Designing a nanobody against the C2 domain of protein kinase C eta

The target is the C2 domain of human protein kinase C eta.

Target sequence: MSSGTMKFNGYLRVRIGEAVGLQPTRWSLRHSLFKKGHQLLDPYLTVSVDQVRVGQTSTKQKTNKPTYNEEFCANVTDGGHLELAVFHETPLGYDHFVANCTLQFQELLRTTGASDTF

Starting nanobody sequence: QWQLVESGGGLVQAGGSLRLSCTASGFTLRFYSMGWYRQTAGNEREWVAFIKFTGRTGYADSVKGRFTISRDNAKNTVYLQMNSLKPEDTAVYYCATIGNGYYYEDSWGQGTPVTVSS

Here is the predicted structure of the unmutated complex.
Amino acid sequence: MSSGTMKFNGYLRVRIGEAVGLQPTRWSLRHSLFKKGHQLLDPYLTVSVDQVRVGQTSTKQKTNKPTYNEEFCANVTDGGHLELAVFHETPLGYDHFVANCTLQFQELLRTTGASDTF
Amino acid sequence: QWQLVESGGGLVQAGGSLRLSCTASGFTLRFYSMGWYRQTAGNEREWVAFIKFTGRTGYADSVKGRFTISRDNAKNTVYLQMNSLKPEDTAVYYCATIGNGYYYEDSWGQGTPVTVSS
Repeated sequence: MSSGTMKFNGYLRVRIGEAVGLQPTRWSLRHSLFKKGHQLLDPYLTVSVDQVRVGQTSTKQKTNKPTYNEEFCANVTDGGHLELAVFHETPLGYDHFVANCTLQFQELLRTTGASDTF
Repeated sequence: QWQLVESGGGLVQAGGSLRLSCTASGFTLRFYSMGWYRQTAGNEREWVAFIKFTGRTGYADSVKGRFTISRDNAKNTVYLQMNSLKPEDTAVYYCATIGNGYYYEDSWGQGTPVTVSS
């Protein structure tokens, strides 16, 4: 049975910080960026729907516990999953990948209070 | 889908200037770091310049001080201003998205030829 993946069509608004701040332990379980914090990062997050980038936070300097409180909006057609990725910004062309998390829209609604409304 | 189209190449005398343009369609350029590369016959592509999504830039030593990369997000376009051109700058110039190790399928344009005569 290939169900359980809900496709999203419409206007997506994602708040980073508010929904995640309510469930830090779940975030901790998936966050190598906070547990790997012996080295200070210059982290930024990217937000993508089905591998299409819809948002990017600013870069925070010298922190392994960044707070962004940033919001992104996009029109989405047949969106299956939301992907969050963390990178360390470098002065070079390539940034270094730190961690990612892929959420189905179903999971996003369960884990973030900001997505209660369908 | 994703397309990059370079333009602005041509024949120019040494000491002259050209401005190359790279217009993106099918994706929003401001979310990506972009690079200019060049290639002469029989050689590998050589990196020339990058512009990060944050606006930070970098240049190869051979062009530093002569070339300037810039971006106009409203026009979904990246530019390479080439001043004080030398015969060794003769090449086909390509723009590309810079991979980030997570989704690293670089997207390339068709190239625009630049010839600098003595």

The site spans target strands bearing Y44, Q51 to Q56, E83, F87 and F97, a loop from E89 to D95, and the helical residue W27. The nanobody faces it with its binding loops, CDR1, CDR2 and CDR3. Numbering runs sequentially along each chain and follows no antibody scheme.

Each round mutates the best design so far, called the incumbent. Every binding verdict is computed from predicted structures, and nothing is measured.

1. The binder takes M34I, T54S, I98N and N100D. In CDR3, its I98 rests on target G93 and Y94, and its N100 on target F87. Binder T54 grazes target E89, while M34 has no regular partner. Would this variant bind more weakly than the starting design, or more strongly? Probably neither; the two are predicted to be roughly equal, and the starting design stays. The variant cannot be placed reliably on the target, so the tie says little about which mutations are tolerated.

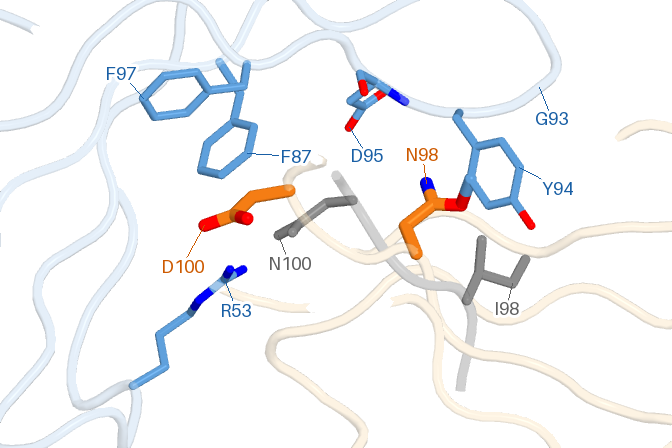
Binder N100D and I98N, with old side chains in gray, new ones in orange, and target residues including F87, G93 and Y94 in blue. The close-ups each come from a single predicted structure, whose polar contacts are dashed; some don't hold up in repeat predictions, and the text doesn't count them.

2. G99M and Y103R both alter CDR3. Binder G99 brushes target Y94, while Y103 lies against target Q51 and hydrogen-bonds to E83. What is your best estimate: does the pair strengthen, weaken or preserve binding? It strengthens binding slightly, by this prediction, and both mutations enter the incumbent. R103 forms a salt bridge with target E83 and a hydrogen bond to T102, and binder Y104 takes over the contact with Q51. Pairing a positive side chain with E83 may help, but M99, though it has no steady partner, could also matter by making the loop less flexible.

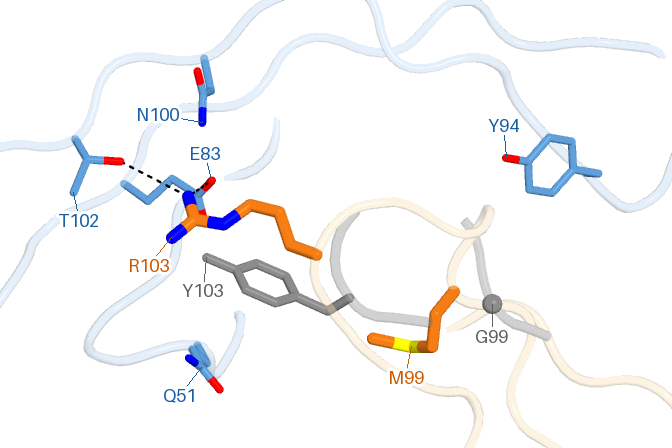
Binder Y103R and G99M, with target Q51, E83, Y94 and T102.

3. The mutations are T54K, M99T, N100S and R103P. Binder T54 grazes target E89, M99 has no steady partner, N100 meets target F87, Y94 and D95, and R103 pairs with target E83. Does this set impair binding? No; predicted binding is left about intact, and the incumbent stays. K54 makes a salt bridge to target E89, T99 meets F87, and P103 meets F97. The backbone of S100 hydrogen-bonds to those of target D95 and F97. These gains may be offset by losing the E83 salt bridge and some contacts with the target loop.

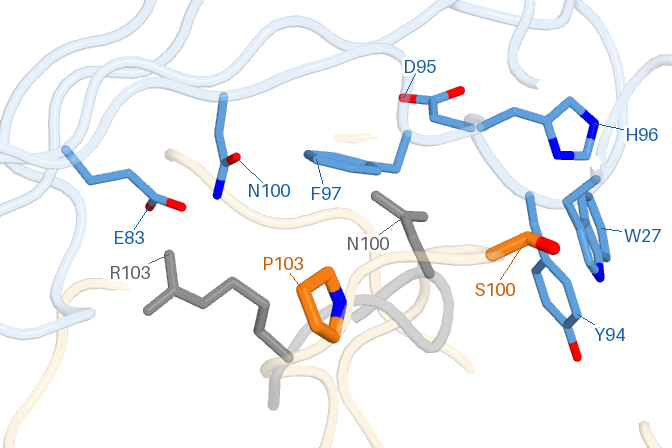
Binder N100S and R103P, with target W27, E83, D95 and F97.

4. This round combines F50T, I98Y, Y102F and Y104S. Binder F50 and I98 cover the target loop from L92 to Y94. Binder Y102 sits on target F87 and F97, Y104 sits on Q51, and both tyrosines hydrogen-bond to target E83. Would the variant bind more weakly than the incumbent, or more strongly? More weakly, the prediction suggests, so it is dropped. No dependable pose emerges. Lost tyrosine hydroxyls or extra bulk at position 98 could be responsible, but their effects cannot be separated.

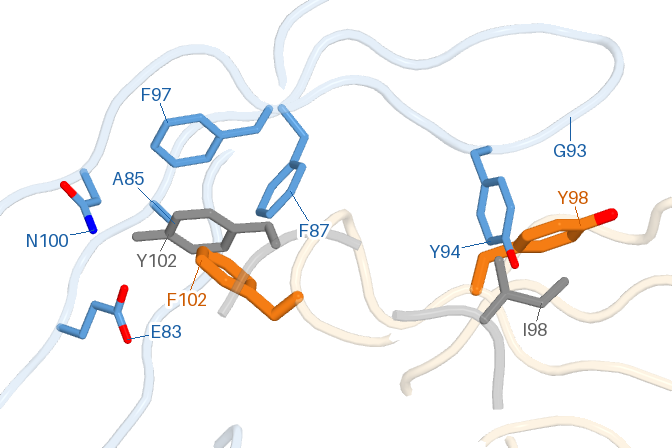
Binder Y102F and I98Y, with target E83, F87, Y94 and F97.

5. F53L changes a CDR2 residue whose ring lies against target Y44 and Q56. Would you estimate that it strengthens, weakens or preserves binding? It weakens binding, by the computed estimate, and F53 stays. The variant's placement is too uncertain to give new contacts. Since leucine is also hydrophobic, the result suggests that this patch prefers the reach and flat face of an aromatic ring.

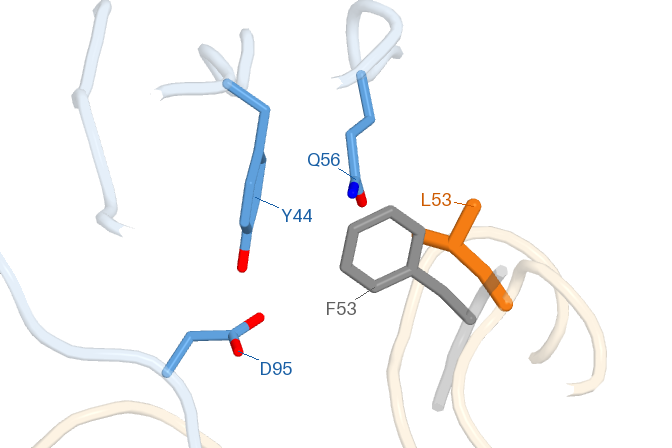
Binder F53L, with target Y44, Q56 and D95.

6. F31E and Y32D put acids in CDR1. Binder F31 lies along target R53 to G55, and Y32 leans on R53 and hydrogen-bonds to its backbone. Does the pair impair binding? Yes, predicted binding is impaired, and neither mutation is kept. There is no trustworthy pose to inspect. Acids might seem natural partners for an arginine, but the rings probably supply broad packing that small, strongly hydrated carboxylates cannot replace.

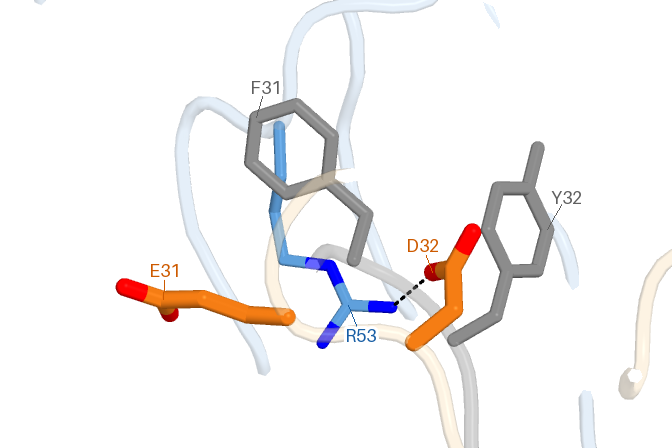
Binder F31E and Y32D, with target R53 and the old binder laid onto the new pose.

7. M99T comes alone, replacing a binder methionine that has no consistent target contact. Would this variant bind more weakly than the incumbent, or more strongly? Probably neither; modelled binding is roughly equal, and M99 stays. T99 finds no regular partner either. Elsewhere, binder N100 gains a hydrogen bond to target Y44, while binder Y102 loses those to target E83 and N100. In this setting, position 99 appears to accept a smaller, more polar side chain.

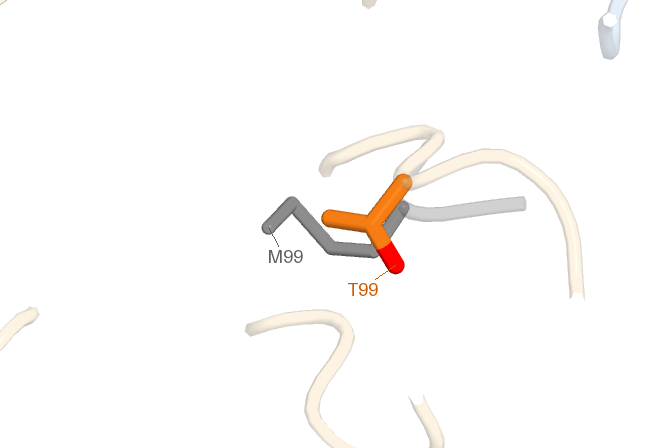
Binder M99T, with no target residue near enough to be drawn.

8. M99T now comes with N100S. Binder M99 lacks a steady contact, while binder N100 touches target F87 and hydrogen-bonds with Y94 and D95. What is your estimate: is binding strengthened, weakened or preserved? Preserved, by this prediction, so the incumbent is unchanged. S100 settles against target F87, H96 and F97, and T99 skims Y94 and D95. Serine seems to exchange one set of neighbours for another of similar value.

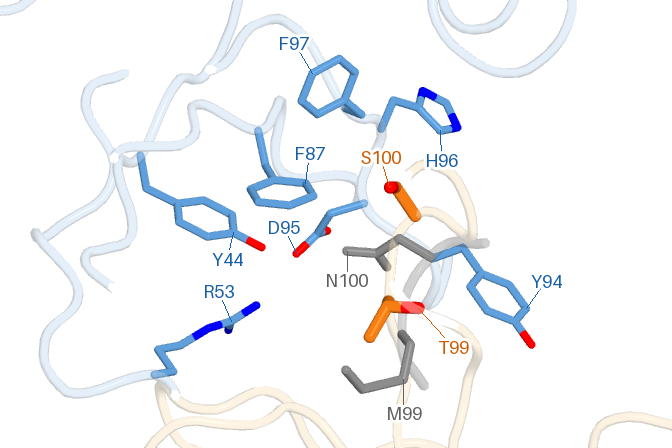
Binder N100S and M99T, with target F87, Y94, D95, H96 and F97.

9. The binder takes T54K, I98M, N100S and R103P. Its T54 grazes target E89, I98 rests on G93 and Y94, N100 meets F87, Y94 and D95, and R103 pairs with E83. Does this set impair binding? No, it greatly improves predicted binding, and all four mutations enter the incumbent. M98 keeps the old packing and adds a backbone hydrogen bond to the backbone of target D95. S100 bonds likewise with target D95 and F97, P103 lies on F97, and K54 only brushes T59. This variant differs from that of round 3 only in having methionine at positions 98 and 99. Since M99T alone changed little, M98 is a plausible contributor: unlike isoleucine, it does not branch beside the backbone, which may ease pairing with the target. It may still depend on the accompanying mutations.

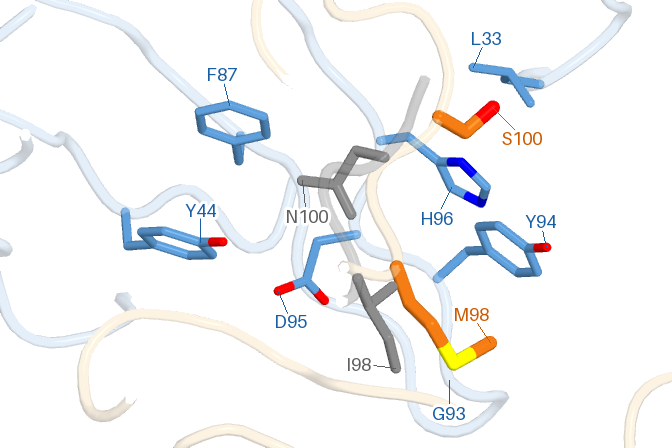
Binder N100S and I98M, with target F87, G93, Y94, D95 and H96.

10. K54T restores the starting residue in CDR2, where the lysine makes only glancing contact with target T59. Would the variant bind more weakly than the incumbent, or more strongly? Slightly more strongly, the prediction suggests, and T54 is carried forward. Threonine just reaches target E89, and the contacts do not explain the gain. The reversal does show that the predicted advance in round 9 does not require lysine here.

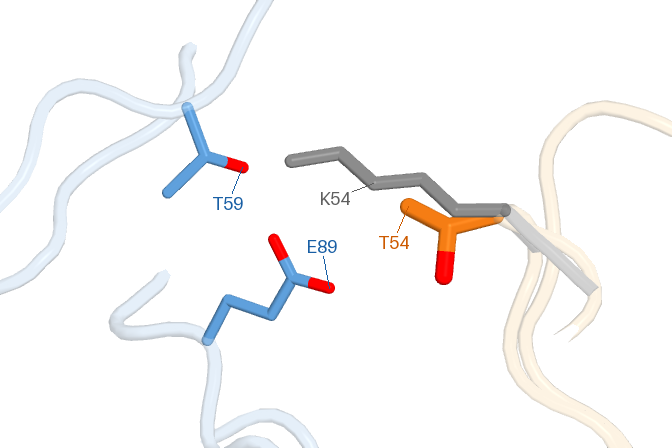
Binder K54T, with target T59 and E89.

11. Y32D, F50M, F53H and G101A span all three binder loops. Y32 leans on target R53, F50 on L92 and G93, and F53 on Y44 and E89, while G101 skims target F97. Do you expect these mutations to strengthen, weaken or preserve binding? They weaken it greatly, by the computed estimate, and are discarded. The pose is unresolved, so no single mutation can be blamed. Still, the result agrees with rounds 5 and 6, which also replace binder F53 or Y32.

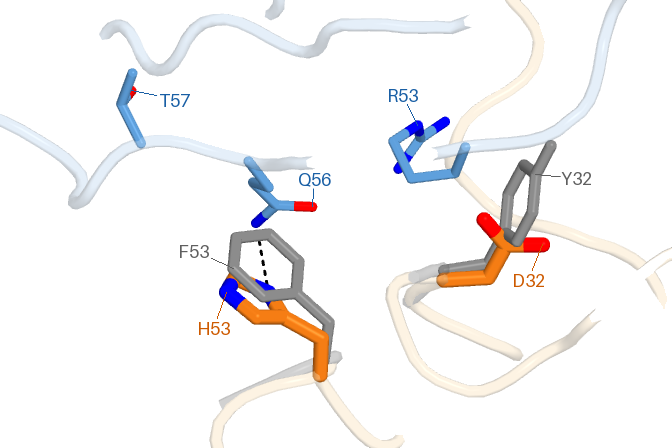
Binder F53H and Y32D, with target R53, Q56 and T57 and the old binder laid onto the new pose.

12. The mutations are F50A and M99L. Binder F50 covers target L92 and G93, and M99 now rests on target F87. Does the pair impair binding? No; modelled binding is left about intact, and the incumbent stays. A50 has no lasting contact with the target, while L99 keeps the contact with F87. Leucine seems an adequate hydrophobic substitute, and the ring at position 50 appears dispensable, at least alongside L99. A visible contact need not contribute much.

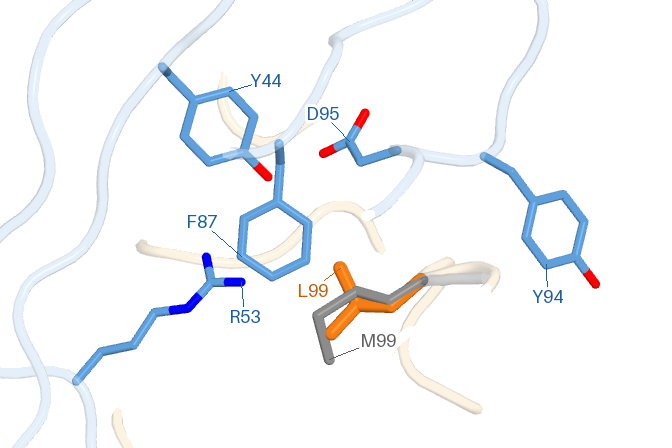
Binder M99L, with target Y44, R53, F87, Y94 and D95.

13. This round brings T54S, M98I, S100G and E105D. Binder M98 and S100 pair with the target backbone, and S100 also touches target W27 and Y94 and hydrogen-bonds to H96. Binder T54 grazes target E89, and E105 has no regular partner. Would the variant bind more weakly, or more strongly? Far more weakly, by prediction, so it is dropped. I98 retains target Y94 but loses G93 and the bond to D95, while G100 makes only faint contacts. Little changes at S54 or D105. Lost backbone pairing is therefore the likeliest cause, though the effects of M98I and S100G cannot be told apart.

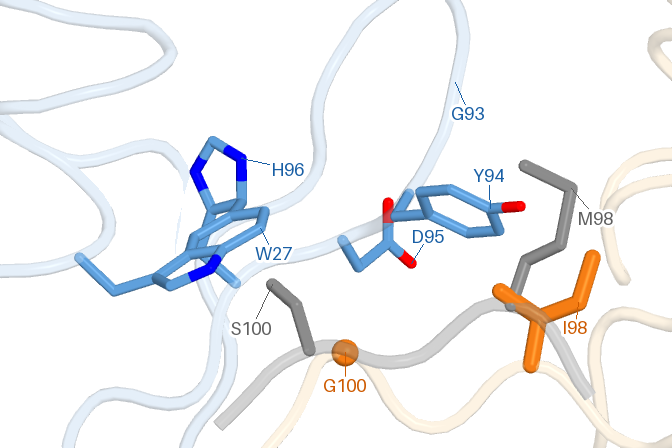
Binder S100G and M98I, with target W27, G93, Y94, D95 and H96.

14. M99G changes the binder residue that lies against target F87. What is your best estimate: does it strengthen, weaken or preserve binding? It weakens binding greatly, by this prediction, and M99 stays. G99 hardly reaches F87, binder S100 loses target W27, and binder S33 loses its hydrogen bond to target D95. Threonine and leucine are tolerated in earlier variants, so the need is probably for a side chain of some kind, to cover F87 or restrain the loop between positions 98 and 100.

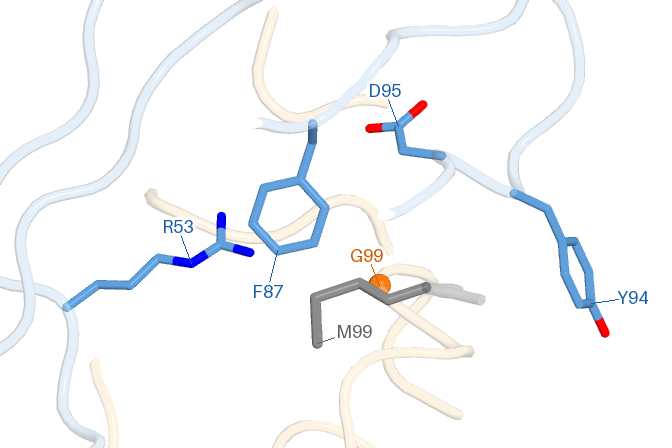
Binder M99G, with target R53, F87, Y94 and D95.

15. Y102G changes a CDR3 tyrosine that sits against target E83, F87 and F97 and hydrogen-bonds to E83. Does it impair binding? Yes, predicted binding is impaired, and Y102 stays. G102 keeps only a light touch on F97, and binder Y37, F50 and R56 lose contacts with the target loop. The tyrosine probably both covers the aromatic patch and helps orient the nanobody.

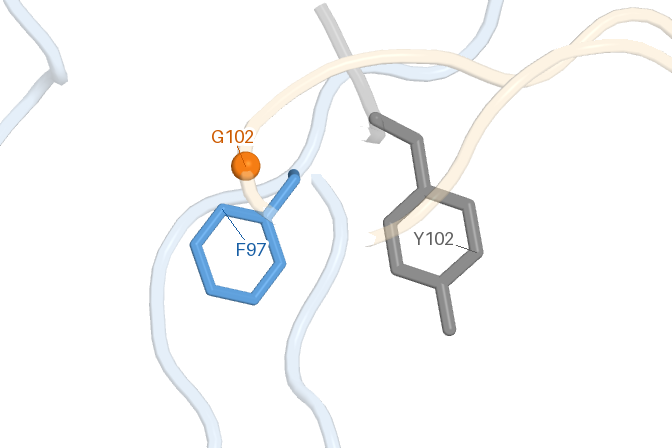
Binder Y102G, with target F97 and the old binder laid onto the new pose.

The best design overall comes from round 10 and carries I98M, G99M, N100S and Y103P relative to the start. It is predicted to bind far better than the starting design, with moderate confidence in the modelled interface.

Final sequence: QWQLVESGGGLVQAGGSLRLSCTASGFTLRFYSMGWYRQTAGNEREWVAFIKFTGRTGYADSVKGRFTISRDNAKNTVYLQMNSLKPEDTAVYYCATMMSGYPYEDSWGQGTPVTVSS

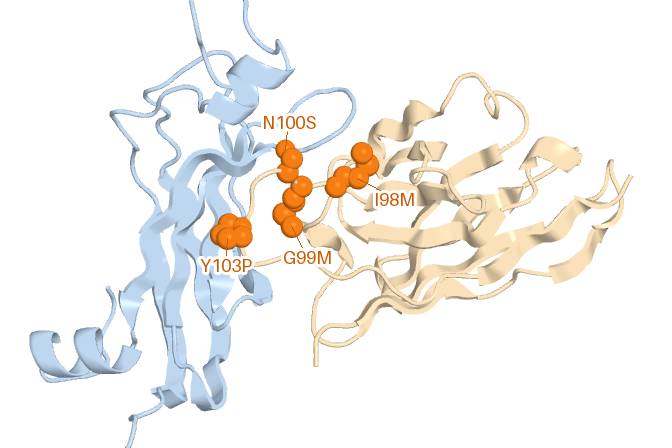
The whole final complex, with the target in pale blue, the binder in pale orange, and side chains that differ from the start as orange spheres.

Against this target, the predictions favor a CDR3 that pairs backbone to backbone with target D95 and F97 and covers the nearby aromatic residues. That means binder M98 against target G93 and Y94, methionine or leucine at 99 against F87, a small polar S100 near W27 and H96, and Y102 across E83, F87 and F97. Binder P103 fits against target F97, although its own contribution is not isolated.

Outside CDR3, they favor keeping the aromatic binder residues F31 and Y32 around target R53, and binder F53 against target Y44. Binder K52 forms a salt bridge with target D95 but is never mutated, so its importance is untested. Binder position 50 appears permissive, and threonine is slightly preferred to lysine at 54. The predictions argue against paired acids at binder 31 and 32, leucine in place of the ring at 53, and glycine at 99, at 102 or, less certainly, at 100.